Designing a nanobody against an Aquimarina HPF/RaiA protein

The target is a ribosome-associated protein of the HPF/RaiA family from Aquimarina, possibly a single domain of it. The site combines a lysine- and arginine-rich helix, the loop and strand that follow it, and both ends of the chain.

Target sequence: MEIIFEYHNARSNGYVSSMATKKLKRLIRKYPFIIKSYVFFKEELSLKEKGRGYICGIRLSSPGPLLYASSHNSDLLSALNETIKSLKTQLNKRKSLLHNG

Starting nanobody: QVQLVESGGGLVQAGGSLRLSCAASESLSSFYAMGWFRQAPGPEREFVATINLEDGSLYYRNSVKGRFTISRDNAKNTVYLQMNNMKPEDTAVYYCAALGDSPSNSDTVYWYWGQGTQVTVSS

Predicted starting complex, target first:
């Protein structure tokens, strides 16, 4: 599967990117109609003092409306986990429209 | 090296039927999923139908539900797409695809692609 990582005003983080890859592997195995993922990481300095300066957004290729989620958190891994949770909810809803069994 | 070979494409009149076959060079148990994508003139391949080989779930693009049926034959390492009541909008190159571990990194997944077979539906 093609995963495109973008870092906006944030240092690249090999551990978080590796975790994103593993979590996306689990999603794609369950929903085998996704062929491409775009993962976006950002540090927002204006939010860091409020403990919410880390942003993760993920867009998945899928038939129908765009599958996208994003979240803010105190660190990139927490933002990633929250974003993945939101995508799972959207994919479960989309599953009933695509699934024939 | 994984190889996927499509067959069964061709020209059909609207309302007609075709059956595509995809023979894999490995056991189907080597993959998490298999199925079909298609590309009309334009930049991206679109999902048509897949089967989750781990749990047997079937997924269809909404516009083909009720007309297309995906199936498998494990003994022949083959996946089929039965296409009935075909429409001109179904005209495309159809690609067999299989989802497995990346050859360079087992922490990632990789879509293996066949070479494609042309399907043309005339009005």
């Amino acid at each position: 599967m093609e995963i495109i990582f973008e870092y906006h005003n944030a240092r690249s983080n090999g551990y978080v990117s590796s975790m994103a890859t593993k979590k996306l592997k689990r999603l794609i195995r369950k929903y085998p109609f996704i062929i491409k993922s775009y993962v976006f990481f950002k540090e927002e300095l204006s939010l860091k003092e409020k403990g919410r300066g880390y942003i993760c957004g993920i867009r998945l290729s899928s038939p129908g409306p765009l599958l996208y989620a994003s979240s803010h958190n105190s660190d990139l891994l927490s933002a990633l986990n929250e974003t993945i949770k939101s995508l799972k909810t959207q994919l479960n809803k989309r599953k009933s429209l695509l699934h024939n069994g | 090296q994984v190889q996927l070979v499509e067959s069964g494409g061709g020209l059909v009149q609207a309302g007609g039927s075709l059956r595509l076959s995809c023979a894999a060079s490995e056991s189907l148990s080597s993959f998490y999923a298999m199925g079909w994508f298609r590309q009309a003139p334009g930049p991206e391949r679109e999902f048509v139908a897949t089967i989750n080989l781990e749990d047997g779930s079937l997924y269809y693009r909404n516009s083909v539900k009720g007309r297309f049926t995906i199936s498998r034959d494990n003994a022949k390492n083959t996946v089929y797409l039965q296409m009935n009541n075909m429409k001109p909008e179904d005209t495309a190159v159809y690609y067999c695809a299989a989802l497995g571990d990346s050859p360079s990194n087992s922490d990632t997944v990789y879509w293996y692609w066949g070479q494609g077979t042309q399907v043309t539906v005339s009005s």

Structures and binding changes all come from a computational model, not from measurement. Residues are numbered sequentially along each chain, without an antibody numbering scheme. Every mutation is in the nanobody, and each variant is compared with its parent, the best design so far.

What verdict would you give L58T with W111D? Very unfavourable: predicted binding drops sharply. In the parent, Leu58 in CDR2 makes a backbone hydrogen bond with target Asn100, while Trp111 in CDR3 rests on target Pro32 and Ile35 and bonds to the Ile34 backbone. The variant has no reliable pose. A small acid probably suits that nonpolar patch poorly, though either mutation could be responsible.

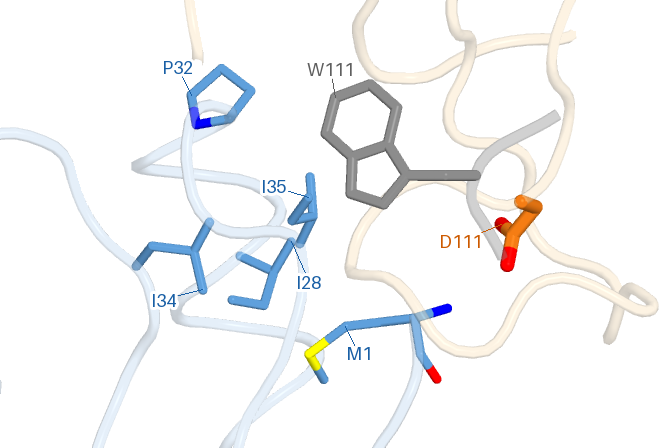
W111D, laid onto the parent's pose near target Pro32, Ile34 and Ile35, with the old side chain gray, the new one orange and target residues blue. These views use one predicted model apiece and draw its polar contacts as dashes; the discussion ignores those that don't recur across predictions.

Do L99V and D107R, both in CDR3, cost us anything? Yes, much of the predicted binding is lost, and the model cannot place the variant confidently. The parent's Leu99 touches target Ile28, and its Asp107 forms a salt bridge with target Lys22. Valine may fall short, and arginine may be repelled by the lysine.

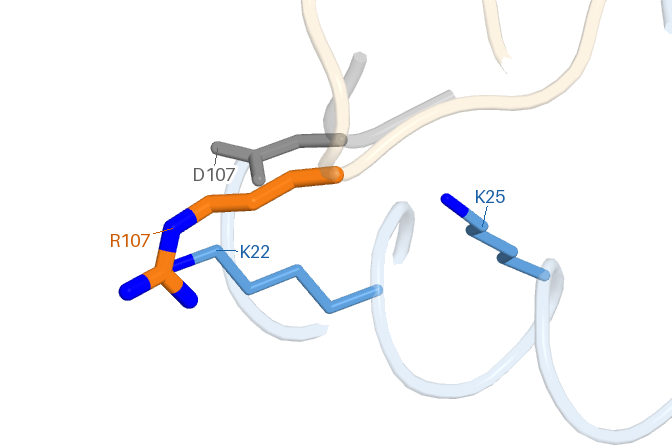
D107R, laid onto the parent's pose near target Lys22 and Lys25.

Do S57R and Y59L, in CDR2, weaken or strengthen binding? They weaken it greatly in the model, leaving no dependable pose. Ser57 hydrogen-bonds to target His99 in the parent. Tyr59 bonds to the target's Lys30 backbone and nestles among its Pro32, Phe33, Lys95, Leu98 and His99. Losing such a well-connected ring is a plausible cause, but the arginine may contribute.

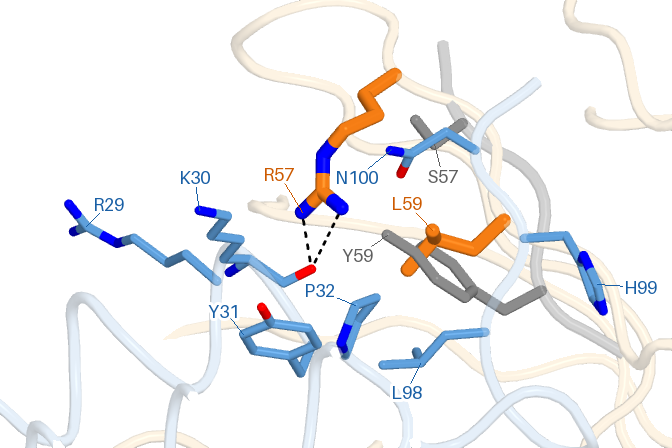
Y59L and S57R, with target Lys30, Pro32, Leu98 and His99.

Weaker or stronger: the binder with Y59F and L99R? Stronger, by prediction, and it becomes the parent. Phe59 gives up the hydrogen bond to target Lys30 but keeps the ring's packing. Arg99 still touches target Ile28, and adds a salt bridge to target Glu2 and hydrogen bonds to the Ile34 and Ile35 backbone. Nearby, nanobody Tyr32 and Trp111 gain hydrogen bonds, while Ala33 and Thr50 lose their hold on target Pro32. Arginine's new bonds may explain the gain, though neither mutation is tested alone.

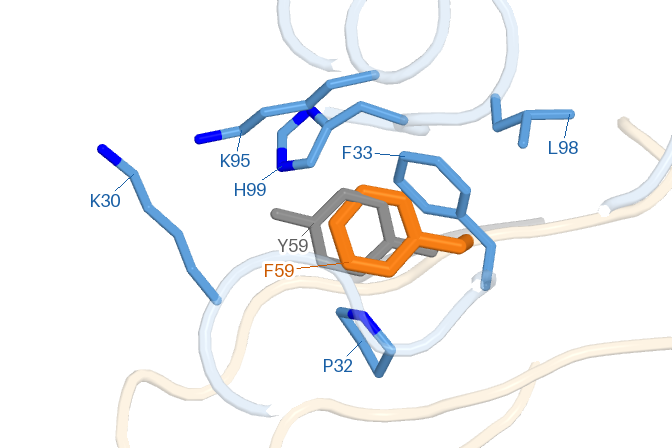
Y59F, with target Lys30, Pro32, Phe33 and Leu98.

How would F59V with D101E change the interaction? It would be expected to weaken severely, and no convincing pose emerges. Valine removes the ring that fills the hollow around target Phe33 and Leu98. In CDR3, glutamate keeps the charge that pairs Asp101 with target Lys25, but lengthens the side chain. The lost ring seems the likelier culprit, without proof.

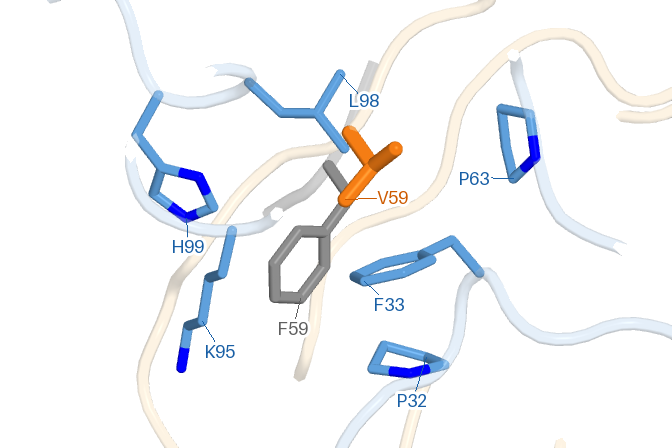
F59V, with target Pro32, Phe33, Lys95 and Leu98.

If T108I were the only difference from the parent, would binding remain the same? No, predicted binding would fall steeply, with no trustworthy pose. Thr108 in CDR3 only grazes target Ile3, Thr21 and Lys25, so its contacts do not explain the loss. Perhaps the loop needs a small polar residue here.

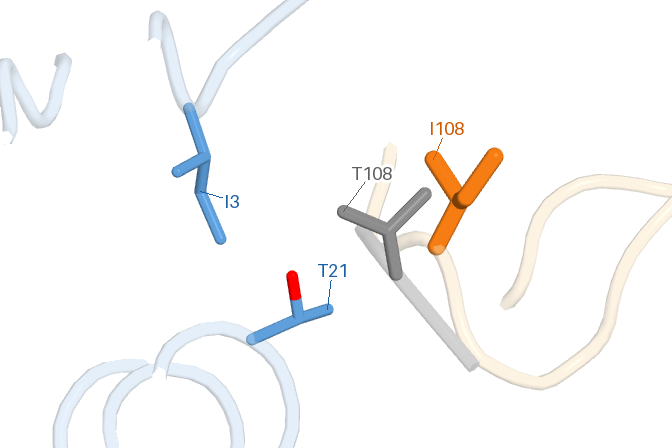
T108I, with target Ile3 and Thr21.

What is your verdict on S57N? Neutral: predicted binding is about flat, and the parent stays. Ser57 now only brushes target His99, whereas the longer asparagine hydrogen-bonds to it and lies against it. The added contact brings no clear benefit.

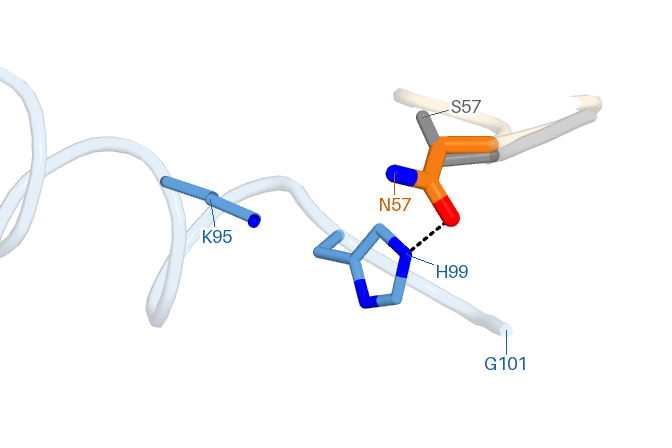
S57N, with target Lys95, His99 and Gly101.

Does V109H cost us anything? Yes, the predicted loss is large, and the pose becomes uncertain. Val109 in CDR3 fits against target Glu2, Lys25 and Ile28. A bigger, more polar ring probably suits that space poorly.

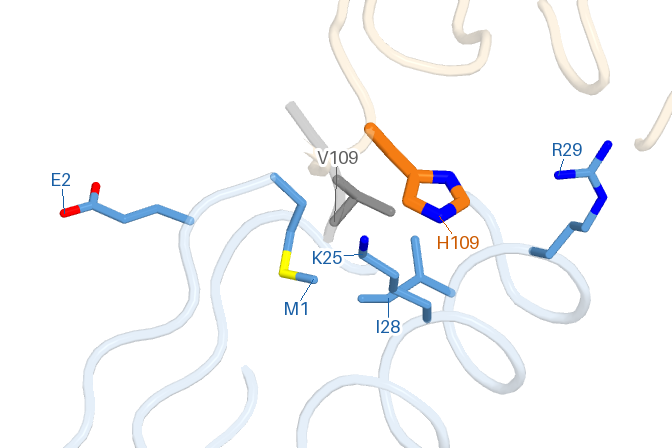
V109H, with target Glu2, Lys25 and Ile28.

Does T50V weaken or strengthen binding? It strengthens it in the model and is carried forward. Thr50 in CDR2, having lost its earlier hydrogen bond, scarcely reaches target Pro32 and Phe33. Valine has a similar shape, with a methyl replacing the hydroxyl, and packs against Pro32 as nanobody Asn52 loses that contact. A nonpolar group appears to match the proline ring better.

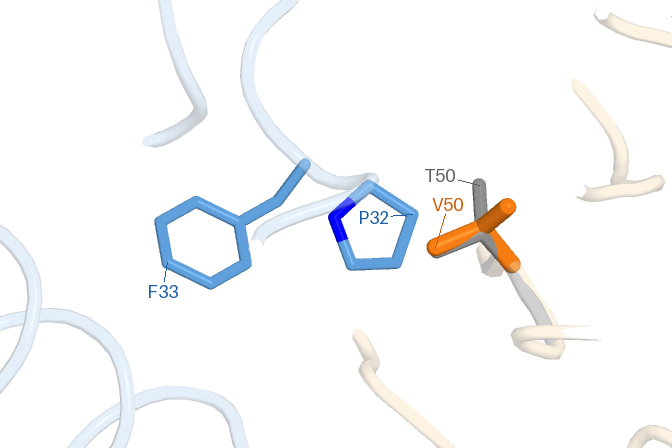
T50V, with target Pro32 and Phe33.

Weaker or stronger: the binder with L58R? Predicted to be stronger, so this is the new parent. Arginine makes the same backbone hydrogen bond with target Asn100 as leucine and adds no contact, which leaves the gain unexplained.

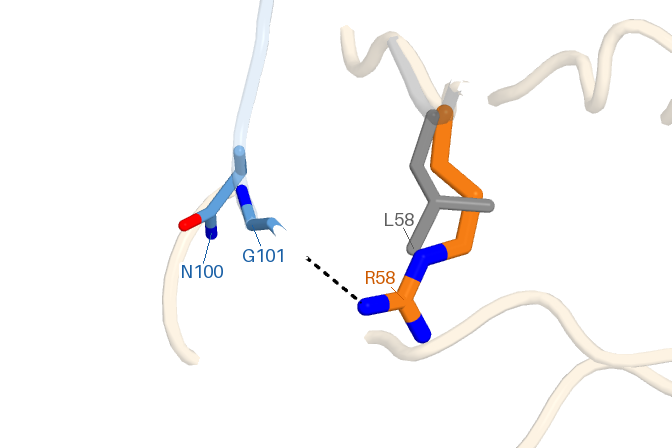
L58R, with target Asn100 and Gly101.

How would Y32L with W111H change the interaction? The model makes it far weaker and finds no secure pose. Tyr32 in CDR1 lies along target Lys25 and Arg29 and hydrogen-bonds to the lysine, which leucine's side chain cannot do. Trp111 by now contacts target Glu2 and the Ile35 backbone, and histidine offers less surface. Either aromatic residue, or both, may be needed.

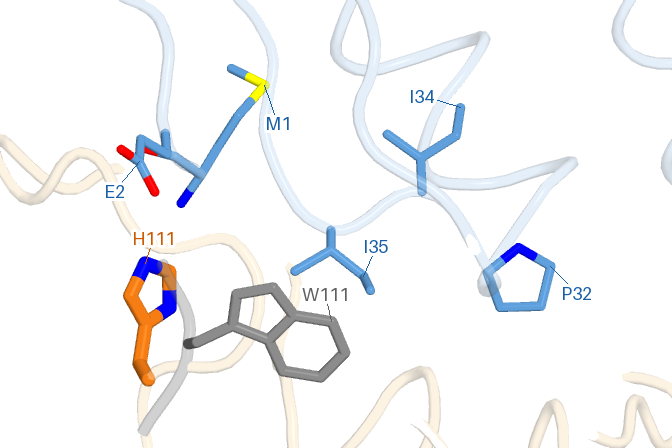
W111H, with target Glu2, Pro32, Ile34 and Ile35.

With V109D as the only change, would binding remain the same? No, it would decrease sharply in the prediction. Aspartate keeps touching target Ile28 and bonds to target Met1, but loses valine's packing on Glu2 and Lys25. Nanobody Arg99 loses its salt bridge to Glu2 and its bond to Ile35, and Tyr110 also lets go of Glu2. As with histidine, a polar replacement seems to upset this spot.

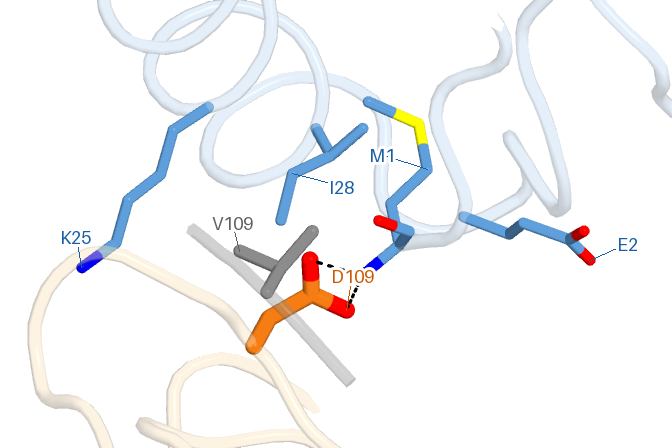
V109D, with target Met1, Glu2, Lys25 and Ile28.

What verdict would you give T108R? Strongly unfavourable for predicted binding. Arginine trades threonine's faint contacts for packing on target Met1. Since isoleucine also fares badly, extra bulk may be the problem, though the contacts do not show why.

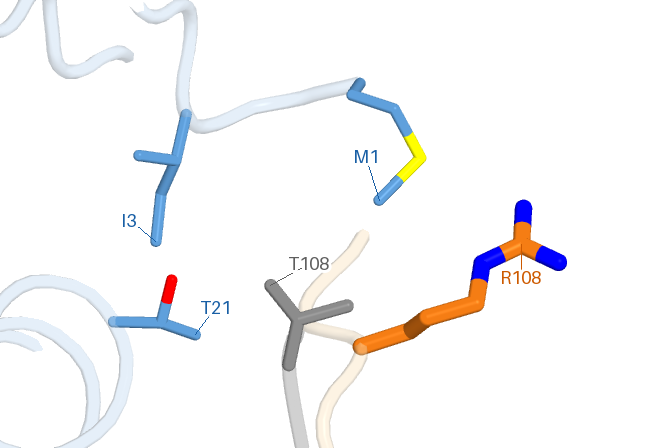
T108R, with target Met1, Ile3 and Thr21.

Do R99K and W111L cost us anything? Yes, modelled binding falls a long way. Lys99 still bonds to the target backbone around Pro32, but lacks arginine's salt bridge to Glu2 and bond to Ile35. Leu111 keeps no lasting contact, and nanobody Tyr32 and Asn52 lose their hydrogen bonds to target Lys25 and Arg29, respectively. Both mutations loosen links to Glu2, so neither can take the blame alone.

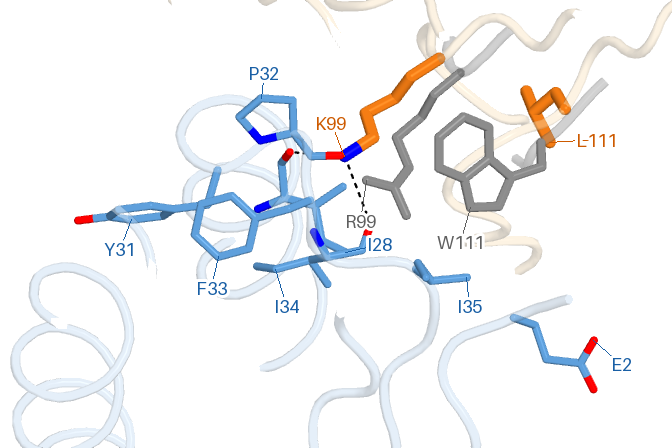
R99K and W111L, with target Glu2, Ile28, Pro32 and Ile35.

Do N52D and F59Y weaken or strengthen binding? Neither: the prediction is roughly steady, and the parent is kept. In CDR2, Asp52 exchanges asparagine's hydrogen bond to the target's Arg29 backbone for contact with Pro32. Tyr59 packs as phenylalanine does, without regaining its bond to target Lys30. This suggests the ring matters more than the hydroxyl.

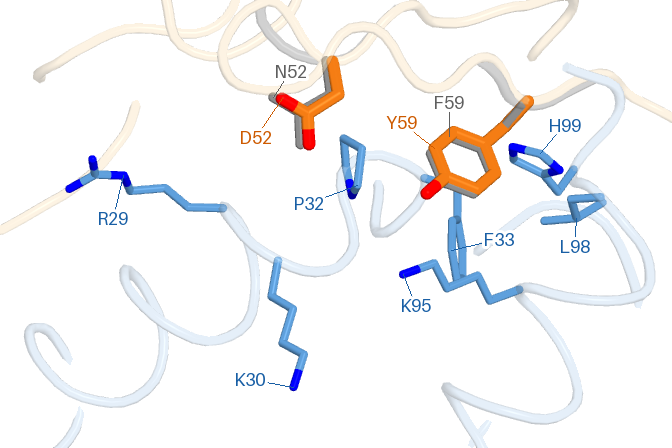
F59Y and N52D, with target Arg29, Lys30, Pro32 and Phe33.

Weaker or stronger: the binder with R58D? Neither, as predicted binding is about level, and Arg58 stays. Aspartate loses the backbone bond to target Asn100 and only skims Leu98, His99 and Asn100. Since reversing the charge matters so little, positive charge is unlikely to explain the earlier gain from L58R.

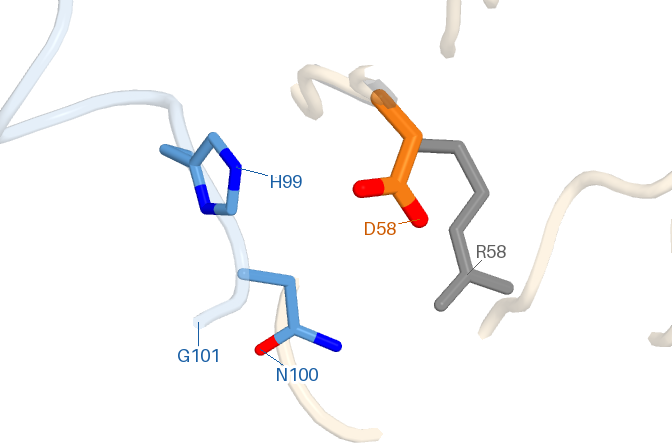
R58D, with target His99, Asn100 and Gly101.

The best design carries T50V, L58R, Y59F and L99R. It has a confidently modelled interface and is predicted to bind far better than the start.

Final nanobody: QVQLVESGGGLVQAGGSLRLSCAASESLSSFYAMGWFRQAPGPEREFVAVINLEDGSRFYRNSVKGRFTISRDNAKNTVYLQMNNMKPEDTAVYYCAARGDSPSNSDTVYWYWGQGTQVTVSS

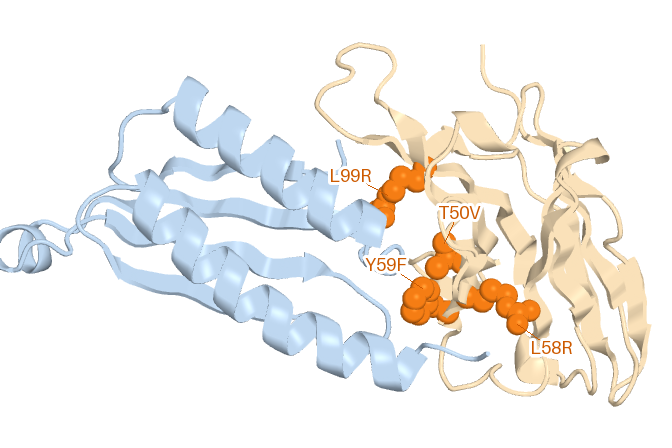
The final complex, with the target pale blue, the nanobody pale orange and side chains that differ from the start as orange spheres.

The predictions favor a nanobody that covers the target's Pro32 and Phe33 with nonpolar groups: valine at 50 and an aromatic ring at 59 that also reaches target Leu98. They favor Arg99 linking target Glu2 to the backbone around Ile35, flanked by Trp111 and a compact, nonpolar Val109. Along the basic helix, the best design uses Tyr32, Glu54 and Asp101 to meet target Lys25 and Arg29, while framework Phe37 and Phe47 cover target Ile35 and Phe33. Positions 57 and 58, near the target's tail, allow some variety. The predictions argue against larger residues at 108 and polar ones at 109. They also discourage giving up the ring at 59 or the tryptophan at 111, although that evidence comes only from paired mutations.